# Nanobody edits against the E. coli DUF4145 domain-containing protein

The target is the DUF4145 domain-containing protein from Escherichia coli, possibly one domain of it, and the binder is a nanobody. Residues are numbered sequentially along each chain shown.

Target sequence: MSGQVVAVECFNDEMTERWYVSGFRPKYFYPPLPLFLFPEKCPEDIADLLAEVSALIPSHPASAVNTMRTILEMMLDSLDVPREKTVKGKIIRLSTHERITNYSDKLGSNKDAFMALKWLGNHGSHGGIKVTRSSINDACILIGHLIDFLFLESPDVTIHIERINNVYAPKKE

Starting nanobody sequence: EVQLVESGGGVVQPGGSLRLSCVASRILVSRHIMAWYRQTPGNQRDWLATITPRGNINYADSVKGRFTVSRDNAKNTVYLQMNSLRPEDTALYYCRDSTNGYWGQGTLVTVSS

Modelled complex:
């Protein structure tokens, strides 16, 4: 069983005193969401935000989407995509859209994944269209894909093949 | 602290080749996003290529097909193989740990007749 102990803020009738009580909020169980694997292979600040997304999705999907926006910006940082540029001696802040479109060489085949996450993130903070559970699942899959691309080593299966073959494969001689 | 030491620069004729090395300390190149940049005097550093821990590589259009990035995890080294060198490739070449934002000191490549 998993759940979260939360502090619930209380006030007296005149709103002049405050105190806290402990509460227990069990996680709601949705259809399985993609879990982010190997968080210890990510930069620590990104890994912390991935854990936050996982915790927010059942009860606070808009907050989860806002956290995904932050993760997106940090993944662009990891690829050396700047947050600002200098034009005629003036520093101009780049939008997320500009970061993706102006530096698409650095994103390679992942440009469309970054752009899709940017569009979803815009609707989570400013949108009139509610972000659906299905769209959040798609975003988690894309984030997982980008994390694998950026930070995770490929598994080396060679040692496992050799161990099995050394015991079970036919001997040449 | 992270140290990145580039080597392999030198003088080469147009059409020649050089291989640059970047040896890292205090990090594993297999776990960090590593990049190559170059800089000519009076200009910003130009991105050339990035290699991720998974081994995915992206190149700038200006060097695609001529430059190749590789990595030797046992030697904790990232390489830049530069072929078909042109005079405009003359620059100071830098290795970067993009994950942590650290730069090497650079190695000079001069392409001249």
């Amino acid at each position: 069983m998993s759940g979260q102990v939360v502090a619930v803020e209380c006030f007296n009738d005149e709103m002049t005193e405050r105190w806290y009580v402990s509460g227990f909020r069990p996680k709601y169980f949705y259809p399985p969401l993609p879990l982010f694997l190997f968080p210890e292979k990510c930069p620590e600040d990104i890994a912390d935000l991935l854990a936050e997304v996982s915790a927010l999705i059942p009860s606070h999907p808009a907050s989860a989407v806002n956290t995904m926006r932050t993760i997106l910006e940090m993944m662009l940082d990891s690829l050396d995509v700047p947050r600002e540029k200098t034009v005629k001696g003036k520093i101009i802040r780049l939008s997320t859209h500009e970061r993706i479109t102006n530096y698409s060489d650095k994103l390679g085949s992942n440009k469309d994944a970054f752009m899709a996450l940017k569009w979803l993130g815009n609707h989570g903070s400013h949108g009139g269209i509610k972000v659906t559970r299905s769209s959040i699942n798609d975003a988690c899959i894309l984030i997982g894909h980008l994390i694998d691309f950026l930070f995770l080593e490929s598994p080396d299966v060679t040692i496992h093949i050799e161990r099995i073959n050394n015991v079970y494969a036919p001997k040449k001689e | 602290e992270v140290q990145l030491v580039e080597s392999g620069g030198g003088v080469v004729q147009p059409g020649g080749s050089l291989r640059l090395s970047c040896v890292a300390s205090r990090i594993l190149v297999s776990r960090h996003i590593m990049a190559w940049y170059r800089q000519t005097p009076g200009n910003q550093r130009d991105w050339l290529a990035t290699i991720t821990p998974r081994g995915n590589i992206n190149y700038a259009d200006s060097v695609k097909g001529r430059f190749t990035v590789s990595r030797d995890n046992a030697k904790n080294t990232v390489y830049l193989q530069m072929n078909s060198l042109r005079p405009e490739d003359t620059a100071l070449y830098y290795c970067r740990d993009s994950t942590n934002g650290y730069w090497g000191q650079g190695t000079l490549v001069t392409v001249s007749s």

Structures, rankings and binding effects here are all computed predictions; none has been measured in an experiment.

## Pro53Val and Asn56Gly

This design changed two CDR2 residues, Pro53Val and Asn56Gly, and ranked far worse than the starting design, which stayed the current lead. Pro53 had packed on the target's Leu150, Phe151 and Glu153, and Asn56 on its Phe149. With both edits the model gave no reliable pose, so the new contacts are unknown. Glycine has no side chain to cover Phe149, which may have contributed, but the two edits were not separated.

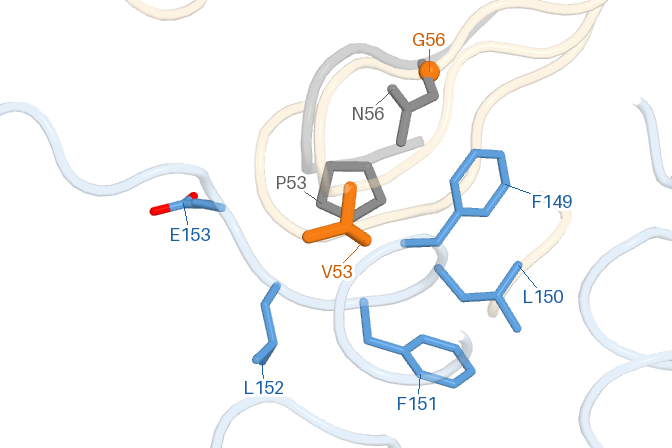
Close-up of Pro53Val and Asn56Gly by target residues Phe149 to Glu153, with the old side chains gray, the new ones orange and the target's residues blue. Dashes in these pictures mark polar contacts in a single prediction; a bond that most other predictions lack is treated as absent in the text.

## Arg31His, Pro53Val and Asn58Lys

Arg31His in CDR1 was combined with Pro53Val and Asn58Lys in CDR2. The design was predicted to weaken binding greatly, and the current lead was kept. In the lead, Arg31 sat near the target's Lys41, a like charge, while Asn58 hydrogen-bonded to the backbone of Lys106. No dependable pose emerged. Lys58 would bring a positive charge towards Lys106, a plausible source of repulsion, though any of the three edits could be responsible.

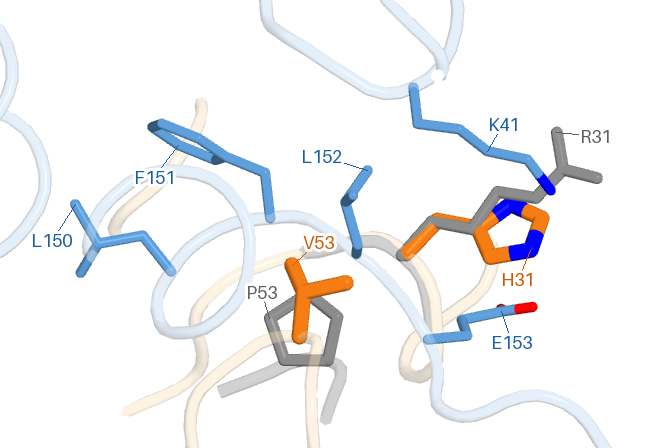
Close-up of Pro53Val and Arg31His, laid onto the earlier pose, with target residues Lys41, Leu150, Phe151 and Glu153.

## Thr52Asp, Arg96Asn and Ser98Asn

One CDR2 edit, Thr52Asp, joined two in CDR3, Arg96Asn and Ser98Asn. Ranked far worse, this design left the current lead in place. Thr52 had hydrogen-bonded to the backbone of the target's Phe149; Arg96 had formed a salt bridge with Asp80, and Ser98 a hydrogen bond to the same residue. The model could not place the variant with confidence. Asparagine is uncharged, so it cannot replace Arg96's salt bridge, which probably hurt.

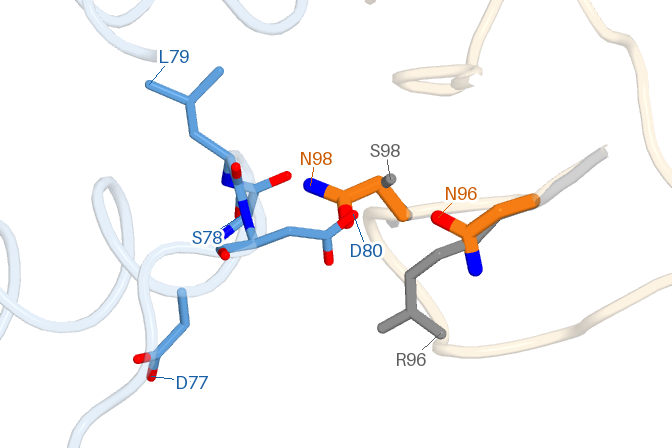
Close-up of Ser98Asn and Arg96Asn, laid onto the earlier pose, with target residues Asp77, Ser78, Leu79 and Asp80.

## Pro53Leu, Arg96Lys and Ser98Tyr

Here Pro53Leu in CDR2 came with Arg96Lys and Ser98Tyr in CDR3. The prediction was much weaker binding, and the current lead did not change. Lysine keeps the positive charge that Arg96 offered the target's Asp80, so loss of charge cannot explain the result. Tyrosine is far larger than the Ser98 that hydrogen-bonded to Asp80, and may have crowded the site. With no trustworthy pose, the cause remains open.

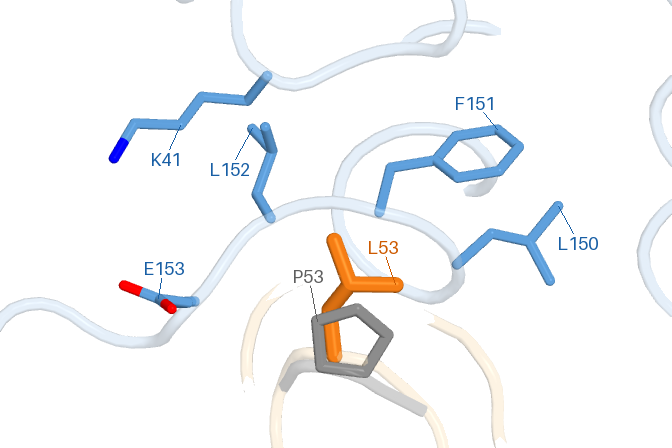
Close-up of Pro53Leu, laid onto the earlier pose, with target residues Lys41, Leu150, Phe151, Leu152 and Glu153.

## Asn58Leu and Thr99Ser

Asn58Leu in CDR2 was paired with Thr99Ser in CDR3. This design ranked far better and became the current lead. Asn58's hydrogen bond to the backbone of Lys106 was replaced by packing of Leu58 on Phe149, and the unchanged Asn56 gained a hydrogen bond to the backbone of Phe149. Residue 99 had no steady target contact before or after. A greasy side chain against an aromatic one probably helped, although the edits were not tested apart.

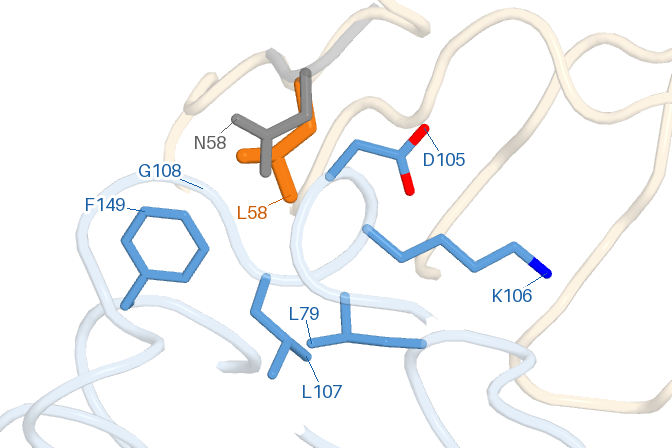
Close-up of Asn58Leu with target residues Asp105, Lys106, Gly108 and Phe149.

## Arg31Lys, Pro53Lys and Asn56Ile

Three edits, Arg31Lys in CDR1 and Pro53Lys and Asn56Ile in CDR2, gave a design that ranked far worse, so the current lead stood. In that lead, Arg31 formed a salt bridge with the target's Glu153, and Pro53 packed on Phe151 and Glu153. Neither new lysine made a steady contact. Ile56 packed on Phe149 and Leu150 but, being nonpolar, could not keep Asn56's hydrogen bond to the Phe149 backbone. Thr52's hydrogen bond to that backbone was lost too. The extra greasy contact apparently did not make up for these losses.

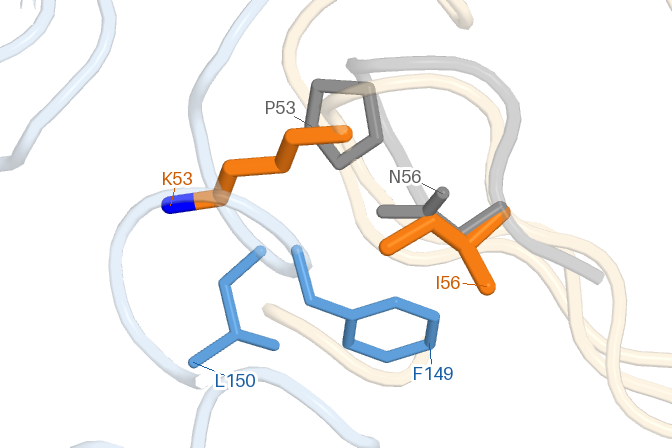
Close-up of Pro53Lys and Asn56Ile, with the old binder laid onto the new pose, beside target residues Phe149 and Leu150.

## Arg31Ile and Arg96Asn

Arg31Ile in CDR1 and Arg96Asn in CDR3 were predicted to weaken binding greatly. The current lead was retained. Each edit removed a positive charge that had paired with an acidic target residue: Arg31 with Glu153, Arg96 with Asp80. Losing both salt bridges is a likely reason for the drop, but the model found no firm pose and the shares of the two cannot be told.

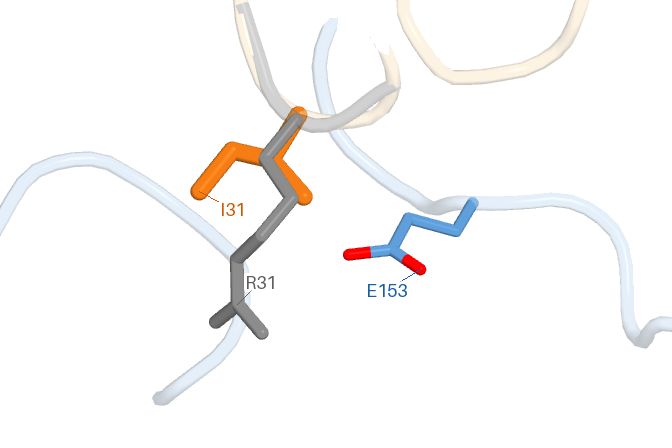
Close-up of Arg31Ile, laid onto the earlier pose, with target residue Glu153.

## Ile33Leu and Ser98Asp

Ile33Leu in CDR1 and Ser98Asp in CDR3 ranked far worse together, leaving the current lead as it was. Ile33 had packed on the target's Ser78, Leu150 and Phe151, and Ser98 had hydrogen-bonded to Asp80. The variant's pose was too uncertain to read. Asp98 would set a negative charge against Asp80, so repulsion is a reasonable suspicion; leucine is a milder change from isoleucine.

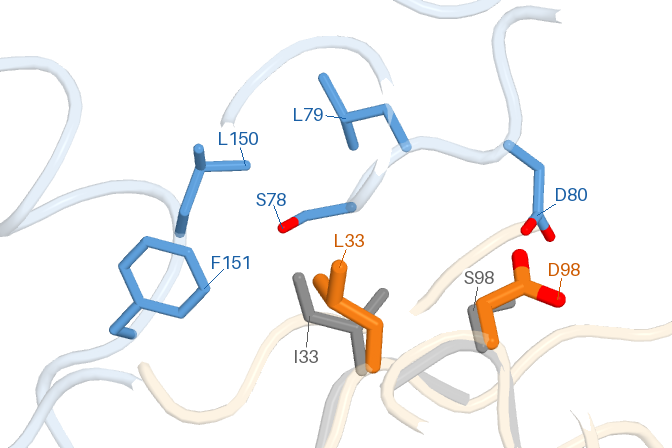
Close-up of Ile33Leu and Ser98Asp, laid onto the earlier pose, with target residues Ser78, Asp80, Leu150 and Phe151.

## Arg31Tyr, Thr52Tyr and Asn56Met

A design with Arg31Tyr in CDR1 and Thr52Tyr and Asn56Met in CDR2 was expected to bind far more weakly than the current lead, which was kept. Arg31's salt bridge with Glu153 was at stake, as were the hydrogen bonds from Thr52 and Asn56 to the backbone of Phe149. Methionine cannot replace the hydrogen bond of Asn56, and tyrosine is much bulkier than threonine. Without a confident placement, these remain possible reasons only.

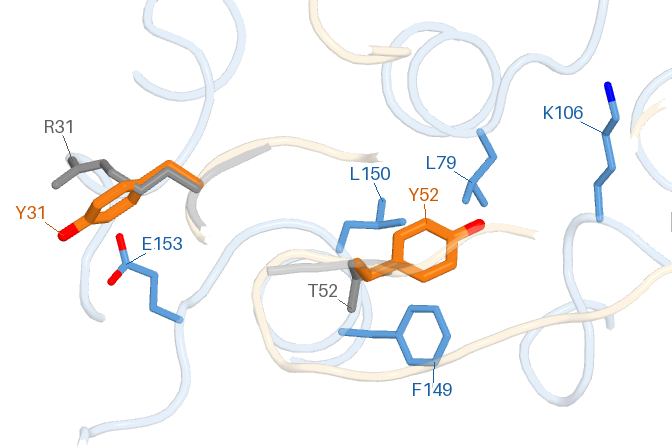
Close-up of Arg31Tyr and Thr52Tyr, laid onto the earlier pose, with target residues Lys106, Phe149, Leu150 and Glu153.

## Arg31Gln and Pro53Glu

Arg31Gln in CDR1 and Pro53Glu in CDR2 ranked far worse, and the current lead held its place. Both residues had touched the target's Glu153, Arg31 through a salt bridge and Pro53 by packing. Glutamine gives up the positive charge, while Glu53 adds a negative one near Glu153. That reversal of charge probably counted against the design, for which no credible pose was found.

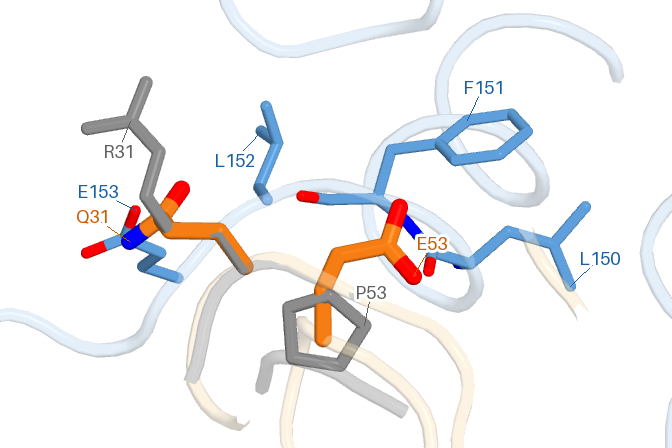
Close-up of Pro53Glu and Arg31Gln, laid onto the earlier pose, with target residues Leu150, Phe151, Leu152 and Glu153.

## Arg54Thr and Leu58Phe

Both edits lay in CDR2: Arg54Thr and Leu58Phe. Binding was predicted to weaken greatly, so the current lead was unchanged. Arg54 had formed a salt bridge with the target's Asp148, while its backbone hydrogen-bonded to Leu152 and Ser154. Leu58 had packed on Phe149. Threonine is shorter and uncharged, so it could not restore that salt bridge. The model offered no clear pose to show what Phe58 did.

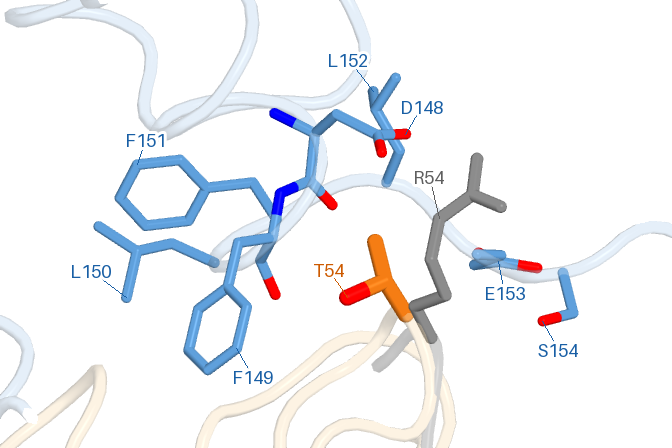
Close-up of Arg54Thr, laid onto the earlier pose, with target residues Asp148, Leu152, Glu153 and Ser154.

## Ser30Ala and Leu58Ile

Ser30Ala in CDR1 and Leu58Ile in CDR2 ranked about level with the current lead, which was therefore not replaced. Residue 30 made only slight contact with the target's Glu153 in either form. Ile58 still packed on Phe149 and also reached Lys106 and Gly108. Both side chains at 58 are greasy and similar in size, which fits the lack of change.

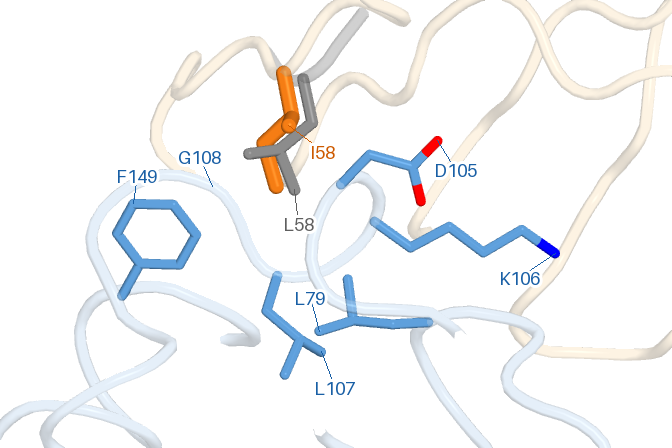
Close-up of Leu58Ile with target residues Asp105, Lys106, Gly108 and Phe149.

## Thr52Tyr and Leu58Phe

With Thr52Tyr and Leu58Phe, both in CDR2, the design ranked far worse; the current lead remained. Thr52 had hydrogen-bonded to the backbone of the target's Phe149 and packed on Phe149 and Leu150, close to where Leu58 also packed. Two bulky aromatic rings may have been too much for this patch, but the absence of a sound pose leaves that untested.

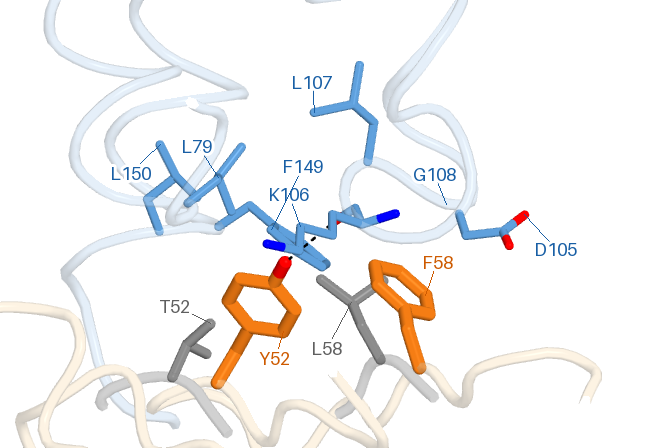
Close-up of Leu58Phe and Thr52Tyr with target residues Lys106, Gly108, Phe149 and Leu150.

## Thr52His, Pro53Ser and Leu58Pro

Three neighbouring CDR2 positions changed at once: Thr52His, Pro53Ser and Leu58Pro. The design was predicted to bind much more weakly, and the current lead was kept. These residues had together covered the target's Phe149, Leu150, Phe151 and Glu153. Serine is smaller and more polar than proline, so some greasy contact was probably lost. The pose was unreliable, and no single edit can be blamed.

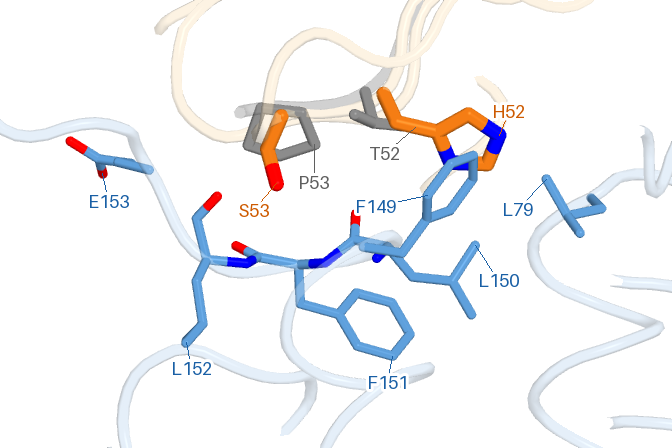
Close-up of Pro53Ser and Thr52His, laid onto the earlier pose, with target residues Phe149, Leu150, Phe151 and Glu153.

## Ile33Leu, Leu58Met and Tyr59Gly

Ile33Leu in CDR1 was joined by Leu58Met and Tyr59Gly in CDR2. This design ranked better and became the current lead. Leu33 kept its packing on the target's Ser78 but lost Leu150 and Phe151. Met58 packed on Lys106 and Gly108 as well as Phe149, and residue 59 only grazed Asp105 before and after. The unchanged Arg54 gained a hydrogen bond to the backbone of Glu153 and packing on Ser154. Those gains may outweigh what Leu33 gave up, but the contacts do not show which edit mattered.

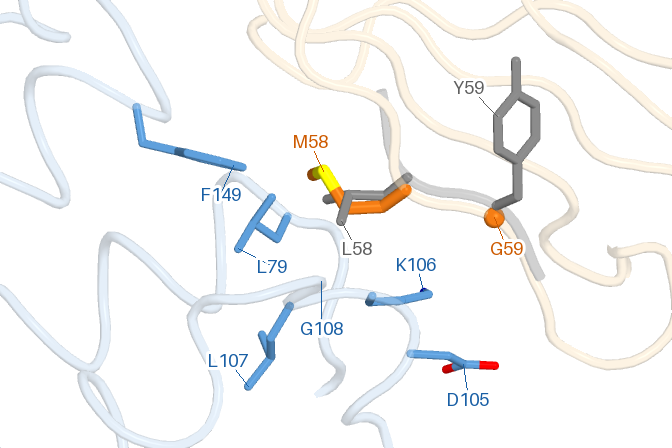
Close-up of Leu58Met and Tyr59Gly with target residues Asp105, Lys106, Gly108 and Phe149.

## Arg31His, Leu33Tyr and Gly59Ala

Arg31His and Leu33Tyr in CDR1, with Gly59Ala in CDR2, ranked far worse, and the current lead stayed. Arg31 had held its salt bridge with the target's Glu153, and Leu33 had packed on Ser78. Tyrosine is larger and more polar than leucine, and histidine is a weaker carrier of positive charge than arginine; either could have hurt. No settled pose was available to decide between them.

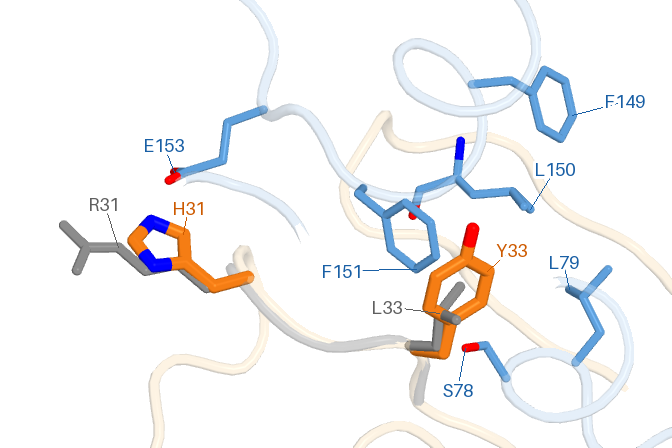
Close-up of Leu33Tyr and Arg31His, laid onto the earlier pose, with target residues Ser78, Leu150, Phe151 and Glu153.

## Pro53Ser and Arg54Leu

Pro53Ser and Arg54Leu, side by side in CDR2, were predicted to weaken binding greatly, so the current lead was not replaced. Ser53 still packed on the target's Glu153 but lost Phe151. Leu54 kept the backbone-to-backbone hydrogen bond with Leu152 and packed on Leu152, Glu153 and Ser154, yet lost the salt bridge with Asp148 and the hydrogen bond to the Glu153 backbone. An uncharged leucine cannot pair with Asp148, a likely part of the drop.

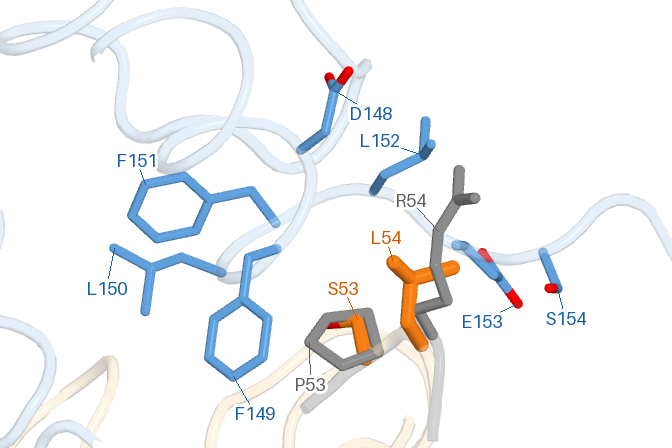
Close-up of Arg54Leu and Pro53Ser with target residues Asp148, Phe151, Leu152, Glu153 and Ser154.

## The best design

The best design carried Ile33Leu, Asn58Met, Tyr59Gly and Thr99Ser relative to the start, and ranked far better than it.

Best nanobody sequence: EVQLVESGGGVVQPGGSLRLSCVASRILVSRHLMAWYRQTPGNQRDWLATITPRGNIMGADSVKGRFTVSRDNAKNTVYLQMNSLRPEDTALYYCRDSSNGYWGQGTLVTVSS

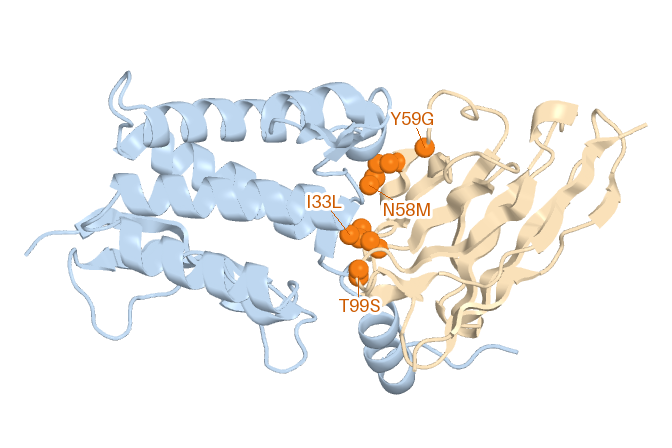
The whole final complex, with the target pale blue, the binder pale orange and the side chains that differ from the start as orange spheres.

## What this target wants from a binder

The predictions favor a nanobody that sets positive charge against the target's acidic residues and a compact, partly greasy CDR2 against Phe149 to Glu153.

Arg31, Arg54 and Arg96 faced Glu153, Asp148 and Asp80. Every replacement tried at these positions ranked far worse, including lysine at 31 and 96, so arginine looks like the safe choice. None was changed alone, however, so the cost of each remains uncertain.

Position 58 favored a flexible or branched greasy side chain: leucine, isoleucine and methionine all appeared in designs that held level or improved. Lysine, phenylalanine and proline appeared only in designs that fell, always with other edits.

Small, polar Thr52 and Ser98, and Asn56 with its hydrogen bond to the Phe149 backbone, are best kept, as is Pro53. Larger, charged or otherwise altered side chains there never accompanied a gain, though again never in isolation. Position 33 accepted leucine in the best design, while tyrosine came with a large drop. Above all, the predictions advise against placing negative charge near Asp80 or Glu153, or giving up the arginines that meet them.